Designing a minibinder for a Luteitalea OB-fold protein

The target was an OB-fold nucleic acid binding domain protein from Luteitalea.

Target sequence: MSRYSRPVLAVLLALGLAGCAMRAKTIADIRNDPGHYDHRQVEVTGRVTSAYSIPLVPYGLYKIDDGSAEITVLSQQRGTPSKGALVKVRGDVRQVANFGVTSVGLHIEEKDRDIVRR

Starting binder sequence: SFLDGLSKEELKYLKENYPEFLAEYKAANGDDDDDDDGDNDPDFDAFFGGIAEMLWQEYLANQ

Modelled complex:
Amino acid sequence: MSRYSRPVLAVLLALGLAGCAMRAKTIADIRNDPGHYDHRQVEVTGRVTSAYSIPLVPYGLYKIDDGSAEITVLSQQRGTPSKGALVKVRGDVRQVANFGVTSVGLHIEEKDRDIVRR
Amino acid sequence: SFLDGLSKEELKYLKENYPEFLAEYKAANGDDDDDDDGDNDPDFDAFFGGIAEMLWQEYLANQ
């Protein structure tokens, strides 16, 4: 019996370097026109408003707010930034992430993050 | 809340085998399910609920 894992997020191998990051002006720009940014890499800077990681799995979820709007970031790195941290996030805009039978809507699929302060 | 959607069997399984998972969820949504406390975020419910379902399905596959 073949068991195919539902989370096929590992297909994003570190095949090397991400292409050029596309800068959105604000998170609101992404939320107001998600189709324009869909499947595009963006770089946004915001303050972490909430963050959760689960010890059993290599997934984390946090939200950042740049003053214009808040957006969800999904991470496959171990851990998340601390609540209150200012972070620069580079990743792909996606409109759906599936978790079994549930799904998260519009988000940034994190490729990299930098703690801008602390 | 995703806890309300779980069967009695699923909830028992999570409580016995993945208590840290439930602790993270409760920390995000408060201890009481009676009132709306601040962090009622549907993205977190979907995230936690999806992972809980995957764990339950793996358990069933190994029975």

Every structure and change in binding described here was computed, and none was measured.

1. The first variant was F47Y+F48N, in the binder's third helix. Phe47 lay against target Ile54, Tyr59, Gly60, Leu61 and Phe99, and Phe48 against target Tyr52 and Ile54. The variant came out behind the start in the prediction. It could not be placed reliably, perhaps because both edits brought polar groups to a largely hydrophobic surface.

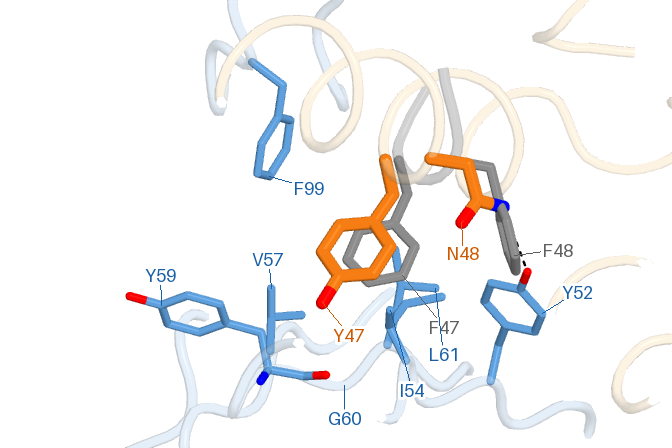
F47Y+F48N near target Tyr52, Ile54, Tyr59 and Leu61, with old side chains gray, new ones orange and target residues blue. The close-ups each come from a single predicted structure, whose polar contacts are dashed; the text follows the consensus of the predictions, so the two can differ.

2. Next came E20S+L22I+E24Q+F44V. In helix 2, Glu20 grazed target Pro55, Glu24 grazed target Ser53, and Leu22 had no regular partner; in helix 3, Phe44 rested on target Tyr52. The modelled interaction got stronger, and all four edits were carried forward. Val44 still reached Tyr52, while Gln24 hydrogen-bonded to the Ser53 backbone. That bond may have helped, although no edit was tested alone.

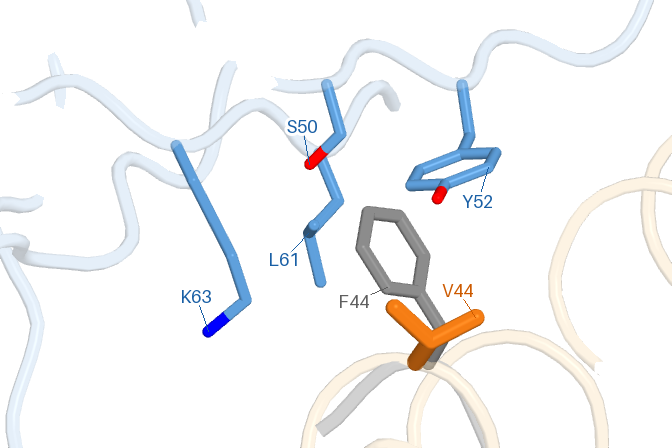
F44V beside target Ser50, Tyr52, Leu61 and Lys63.

3. S20E+L55Y changed Ser20 and, in helix 3, Leu55, which skimmed target loop residues Pro55 and Val57 respectively. The prediction was about level with the best design so far, which stayed in place. Tyr55 settled against Val57 while Glu20 lost touch with Pro55, so small effects may have cancelled.

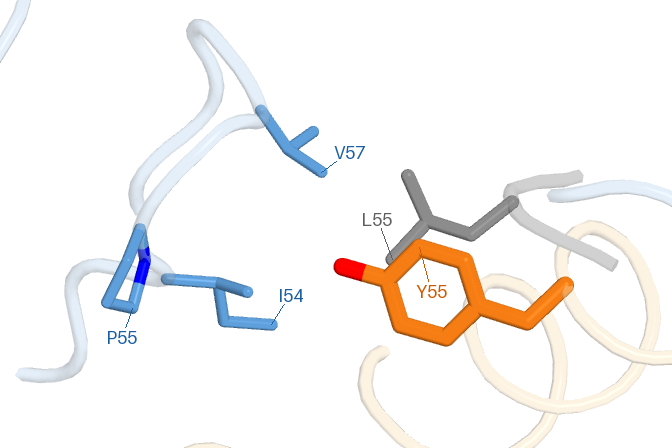
L55Y near target Ile54, Pro55 and Val57.

4. F21I+A28R+D43P+G49D spanned helices 2 and 3. Phe21 touched target Ile54, Ala28 touched target Tyr52, and Gly49 brushed target Thr102. Asp43 had a salt bridge to the target's Lys63, a hydrogen bond to its Thr72 and contact with its Val104. The modelled interaction got weaker, and the edits were dropped. No dependable placement emerged; possibly the proline removed useful polar bonds, or arginine crowded Tyr52.

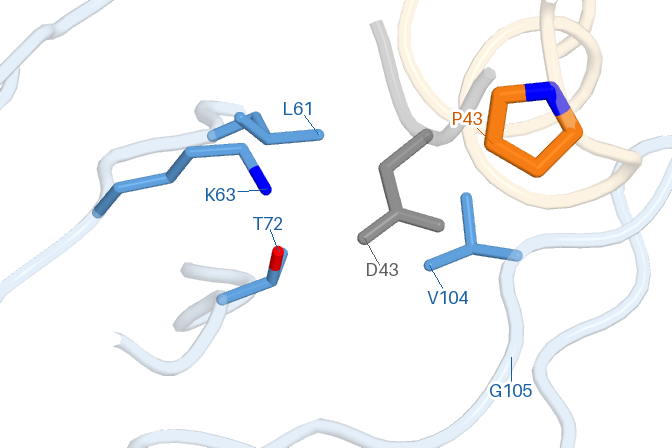
D43P laid onto the earlier design's pose, near target Lys63, Thr72 and Val104.

5. D43N+E53D changed that same Asp43, along with Glu53, a helix 3 residue then without a consistent partner. This variant came out far ahead in the prediction and became the best design so far. Asn43 gave up the salt bridge, kept the bond to target Thr72 and added hydrogen bonds to the backbone of target Gly105 and Leu106. An amide can donate hydrogen bonds where a carboxylate cannot, which probably suited this loop. Binder Asp53, Ala46, Phe47 and Met54 also gained contacts, with target Val101, Val104, Leu74 and Phe99 respectively.

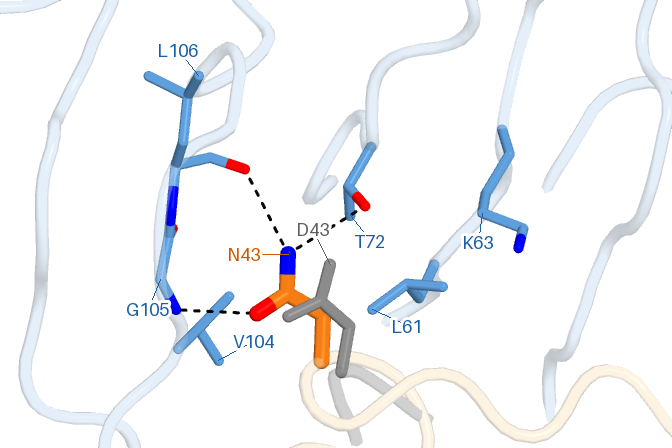
D43N among target Lys63, Thr72, Gly105 and Leu106.

6. Then came F21L+D41Q+F47R+I51M. Phe21 touched target Ile54, and Asp41, in a loop, paired with target Lys63. Phe47 occupied the target's hydrophobic patch around Leu61, and Ile51 met target Val57, Tyr59 and Phe99. The modelled interaction became much weaker, and nothing was kept. The binding position was uncertain, but a charged arginine in that patch was a likely liability.

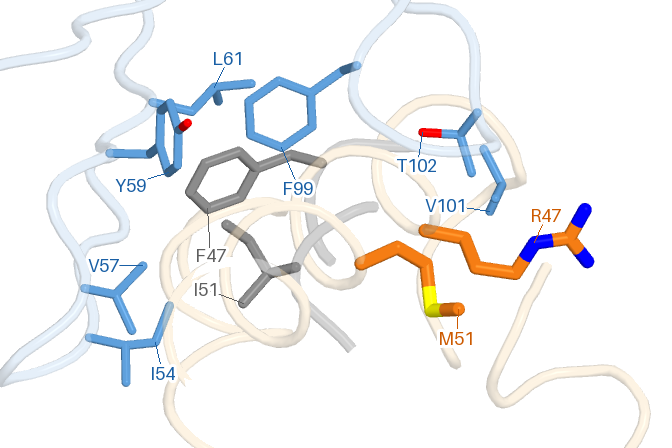
F47R+I51M laid onto the earlier design's pose, near target Ile54, Tyr59, Leu61 and Phe99.

7. In Y18R+V44A+G50K+D53E, loop residue Tyr18 had skimmed target Ile54, Pro55 and Val57. Along helix 3, Val44 met target Tyr52, Gly50 grazed target Phe99 and Thr102, and Asp53 met target Val101. The prediction put this variant far behind, and it was discarded. Without a trustworthy complex the cause remained open, though lysine may have lacked room at position 50.

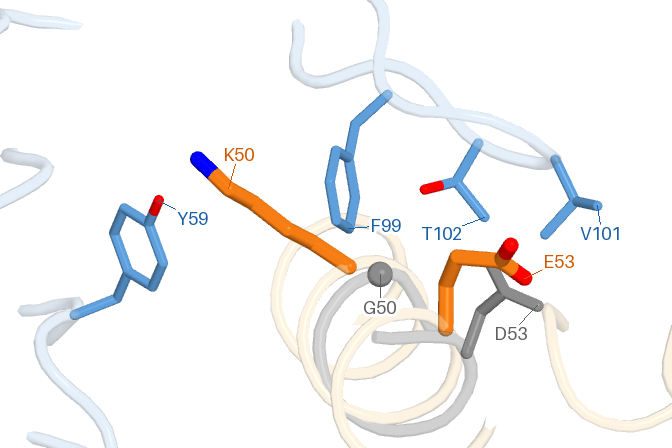
G50K+D53E near target Tyr59, Phe99, Val101 and Thr102.

8. Y18D+Q24N+N43H+L55I altered the lightly engaged Tyr18, Gln24 at target Tyr52 and Ser53, Asn43 at target Thr72 and the Gly105 loop, and Leu55 at target Val57. A much weaker modelled interaction ruled it out. No clear arrangement was found; the bulkier histidine may have been unable to reproduce the asparagine's hydrogen bonds.

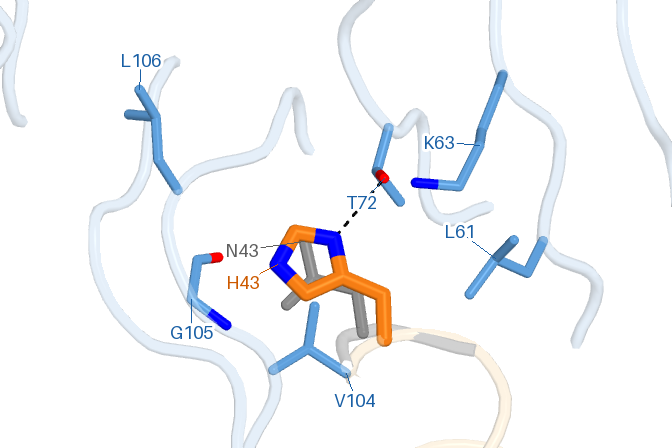
N43H beside target Thr72, Val104, Gly105 and Leu106.

9. G38D+N43D+V44F+G50A involved Gly38, a loop residue with no regular partner, the hydrogen-bonding Asn43, Val44 on target Tyr52, and Gly50 near target Phe99 and Thr102. It fell far behind in the prediction and was set aside. Its placement was unresolved. Losing the amide probably mattered, but the starting binder had docked with both Asp43 and Phe44, so the glycine edits may have contributed.

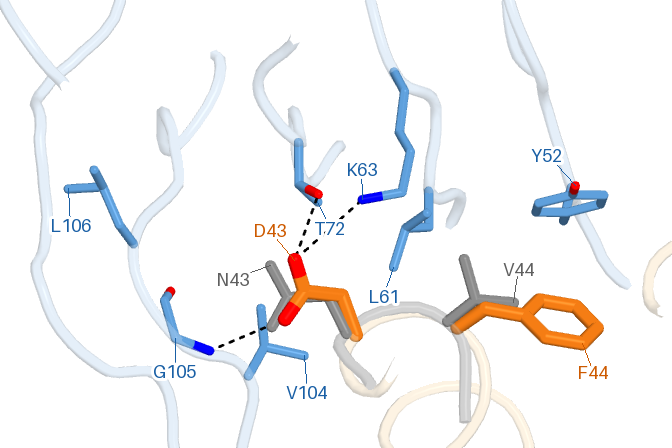
N43D+V44F near target Tyr52, Lys63, Thr72 and Gly105.

10. F2M+D45E changed Phe2 in the opening loop and Asp45 in helix 3, neither in lasting contact with the target. The modelled interaction strengthened, and both edits joined the best design so far. The new residues made no lasting contact either, leaving the gain unexplained by the interface.

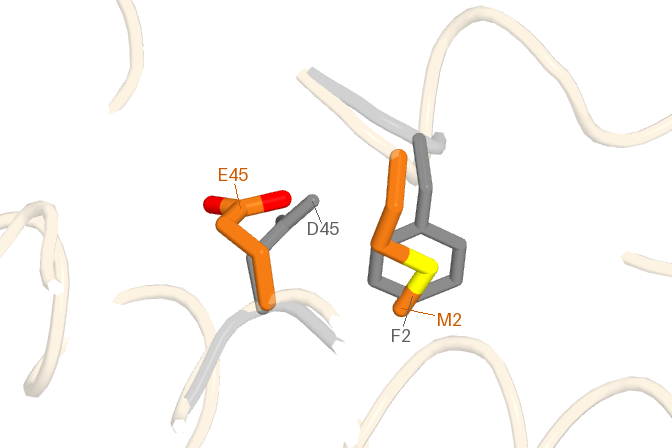
F2M+D45E, with no target residue close enough to be drawn.

11. A46L+F48V lay in helix 3. Ala46 touched target Val104 and hydrogen-bonded through its backbone to target Thr102, while Phe48 leaned on target Tyr52. The pair came out far behind in the prediction and was dropped. Leu46 kept the bond but lay against target Thr102 and Ser103, Val48 had no stable partner, and Phe47 lost target Leu74. Enlarging one side chain and shrinking the other may have shifted the helix.

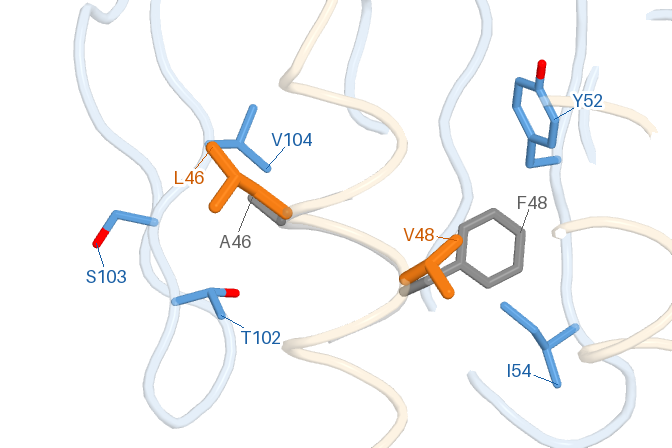
A46L+F48V near target Tyr52, Thr102, Ser103 and Val104.

12. D39I+G50Y replaced loop residue Asp39, which brushed target Lys63, and Gly50, which brushed target Phe99 and Thr102. The modelled interaction weakened greatly, so neither edit stayed. Ile39 found no partner. Tyr50 gained contact with target Tyr59 and Phe99, but Phe47 lost target Ile54, Leu74 and Phe99, suggesting that the added ring pushed it partly out of its patch.

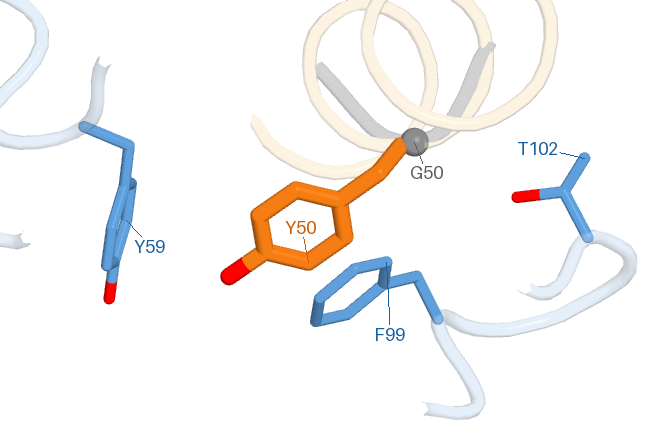
G50Y beside target Tyr59, Phe99 and Thr102.

13. S20E+D36G changed Ser20, by now resting on target Pro55, and Asp36, a loop residue without a regular partner. The prediction hardly moved, and the best design so far was retained. Glu20 met Pro55 as serine had, and Gly36 remained unengaged, consistent with tolerance at both positions.

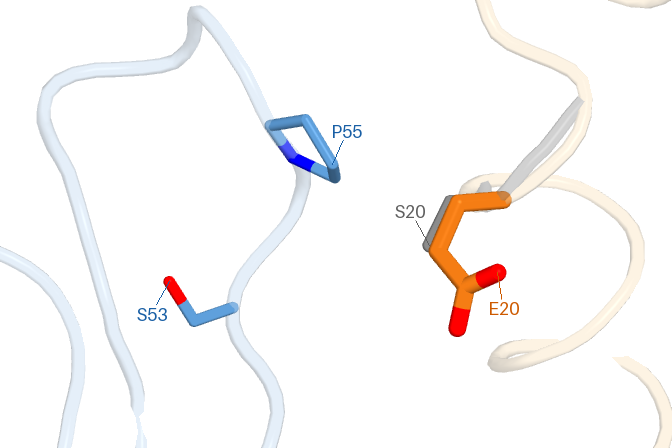
S20E near target Ser53 and Pro55.

14. Y18E+S20R+Q24N+A28V covered helix 2 and the preceding loop. Tyr18 skimmed target Ile54 and Pro55, Ser20 touched Pro55, Gln24 bonded to the backbone of target Ser53, and Ala28 met target Tyr52. This variant ended far behind in the prediction and was discarded. Asn24 traded the hydrogen bond for contact with Ile54, Arg20 only grazed target Leu56, and Glu18 and Val28 were disengaged. Helix 2 probably sat less snugly.

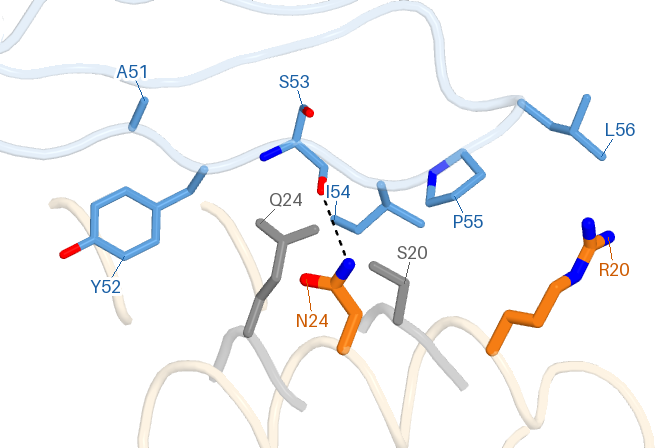
Q24N+S20R along target Ser53, Ile54, Pro55 and Leu56.

15. Y18H+S20E+Q24A+D39A again changed Tyr18, Ser20 and Gln24, which lined target Ser53 to Pro55, plus Asp39 near target Lys63. It came out ahead in the prediction, and all four edits were kept. Glu20 held Pro55, His18 and Ala39 had no regular partners, and Ala24 lost the Ser53 bond, which was evidently dispensable. The benefit may have been indirect, since binder Asp41, Phe47 and Phe48 gained close contact with target Lys63, Tyr52 and Ile54 respectively.

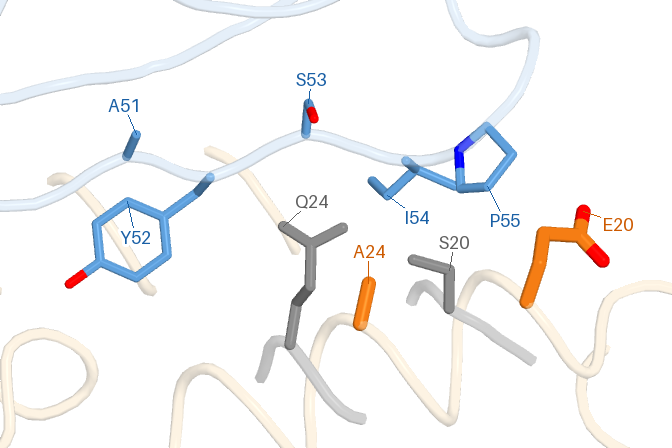
Q24A+S20E along target Ser53, Ile54 and Pro55.

16. N43D+A61L changed Asn43, bonded to target Thr72, Gly105 and Leu106, and Ala61, unengaged near the end of helix 3. The modelled interaction got weaker, and the variant was dropped. Asp43 recovered the salt bridge to target Lys63 but lost the backbone bonds. Since Leu61 also had no partner, the result suggested that those bonds were worth more than the charge pair.

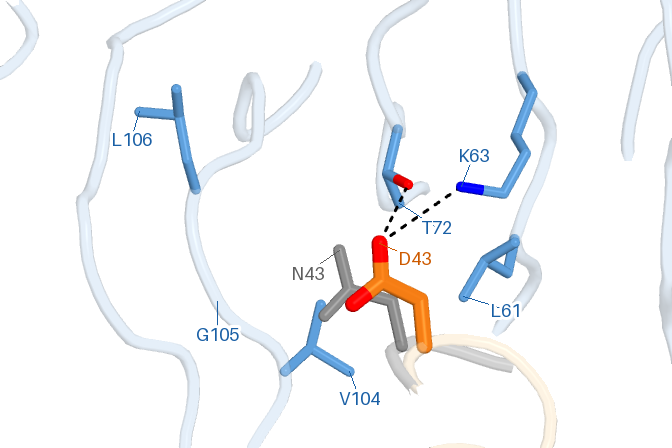
N43D among target Lys63, Thr72, Gly105 and Leu106.

17. A28I+A39G+F47M+D53H altered Ala28 on target Tyr52, the unengaged Ala39, Phe47 in the hydrophobic patch, and Asp53 on target Val101. The prediction left it far behind the best design so far. No convincing complex formed. Flexible methionine may have been a poor substitute for a flat ring, or branched isoleucine too bulky at position 28.

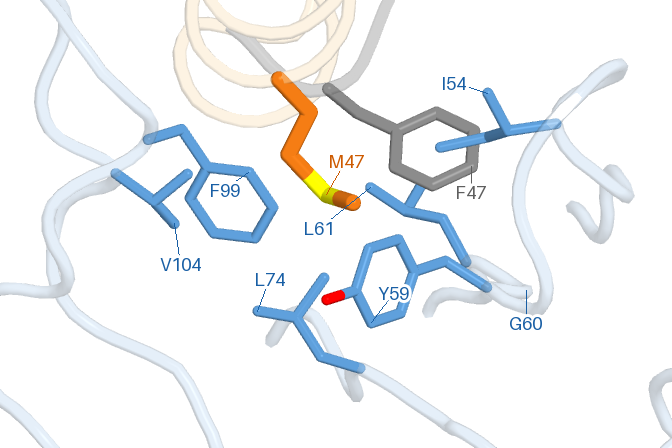
F47M near target Ile54, Tyr59, Leu61, Leu74 and Phe99.

18. A46L+F47Y changed Ala46, at target Thr102 and Val104, and its neighbour Phe47 in the hydrophobic patch. The modelled interaction was much weaker, and neither edit was kept. Tyr47 hydrogen-bonded to the backbone of target Tyr59 but lost target Leu74. Leu46 lost the Thr102 bond and Val104 contact, and Asn43 its bond to target Leu106. Extra bulk at either position may have unseated the helix.

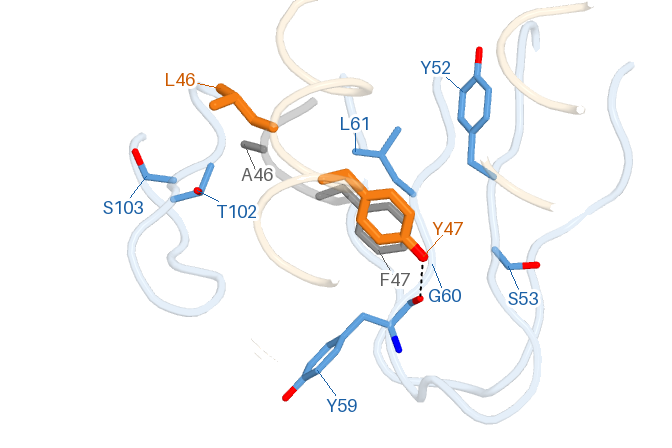
F47Y+A46L near target Tyr59, Leu61, Thr102 and Ser103.

19. N43D+V44F+G49A+G50S lay wholly in helix 3. Asn43 bonded to target Thr72 and the Gly105 loop, Val44 touched target Tyr52, and both glycines skimmed target Thr102. The variant came out far behind in the prediction and was set aside. Its position could not be established, though the lost amide and crowding where the glycines had been were plausible causes.

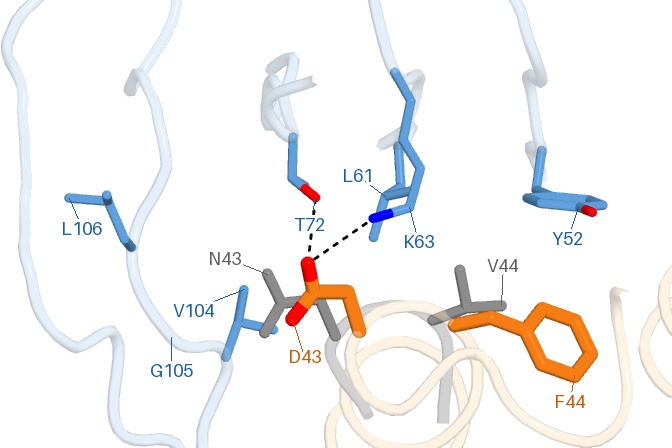
N43D+V44F beside target Tyr52, Thr72, Gly105 and Leu106.

The best design overall was variant 15, which also inherited edits from variants 2, 5 and 10. It came out far ahead of the start in the prediction, with a confidently modelled interface. Position 20 had returned to glutamate, leaving F2M+Y18H+L22I+E24A+D39A+D43N+F44V+D45E+E53D.

Final binder sequence: SMLDGLSKEELKYLKENHPEFIAAYKAANGDDDDDDDGANDPNVEAFFGGIADMLWQEYLANQ

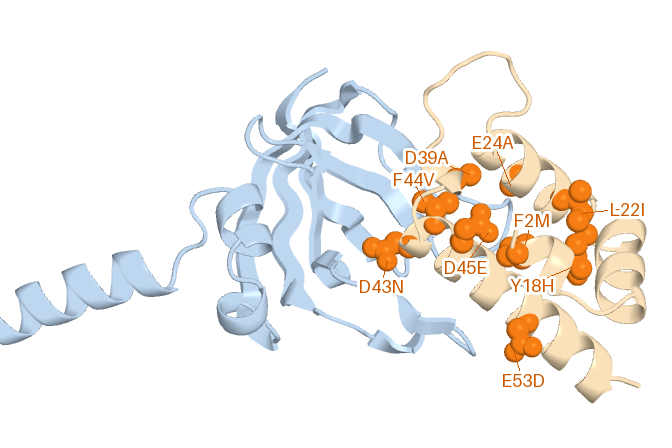
The whole final complex, with the target pale blue, the binder pale orange and side chains that differ from the start as orange spheres.

So what did this target want? The predictions favored a hydrophobic face on helix 3, centred on binder Phe47, whose ring met target Tyr52, Ile54, Tyr59, Gly60, Leu61, Leu74 and Phe99. Around it, binder Phe21, Ala28, Val44 and Phe48 covered target Tyr52 and Ile54, while binder Ile51 and Met54 reached target Phe99. Beside that face they favored a neutral amide, binder Asn43, bonding to target Thr72 and the backbone of Gly105 and Leu106. Binder Asp41 supplied the salt bridge to target Lys63, and binder Asp53 rested on target Val101.

The predictions also favored staying small at binder Ala28, Ala46 and Gly50. Every variant that enlarged one of these, or replaced Asn43, Phe47 or Phe48, fell behind, although each carried other edits that could share the blame. The thing to avoid, in these models, was a new contact gained at the cost of the fit of Phe47 or the hydrogen bonds of Asn43.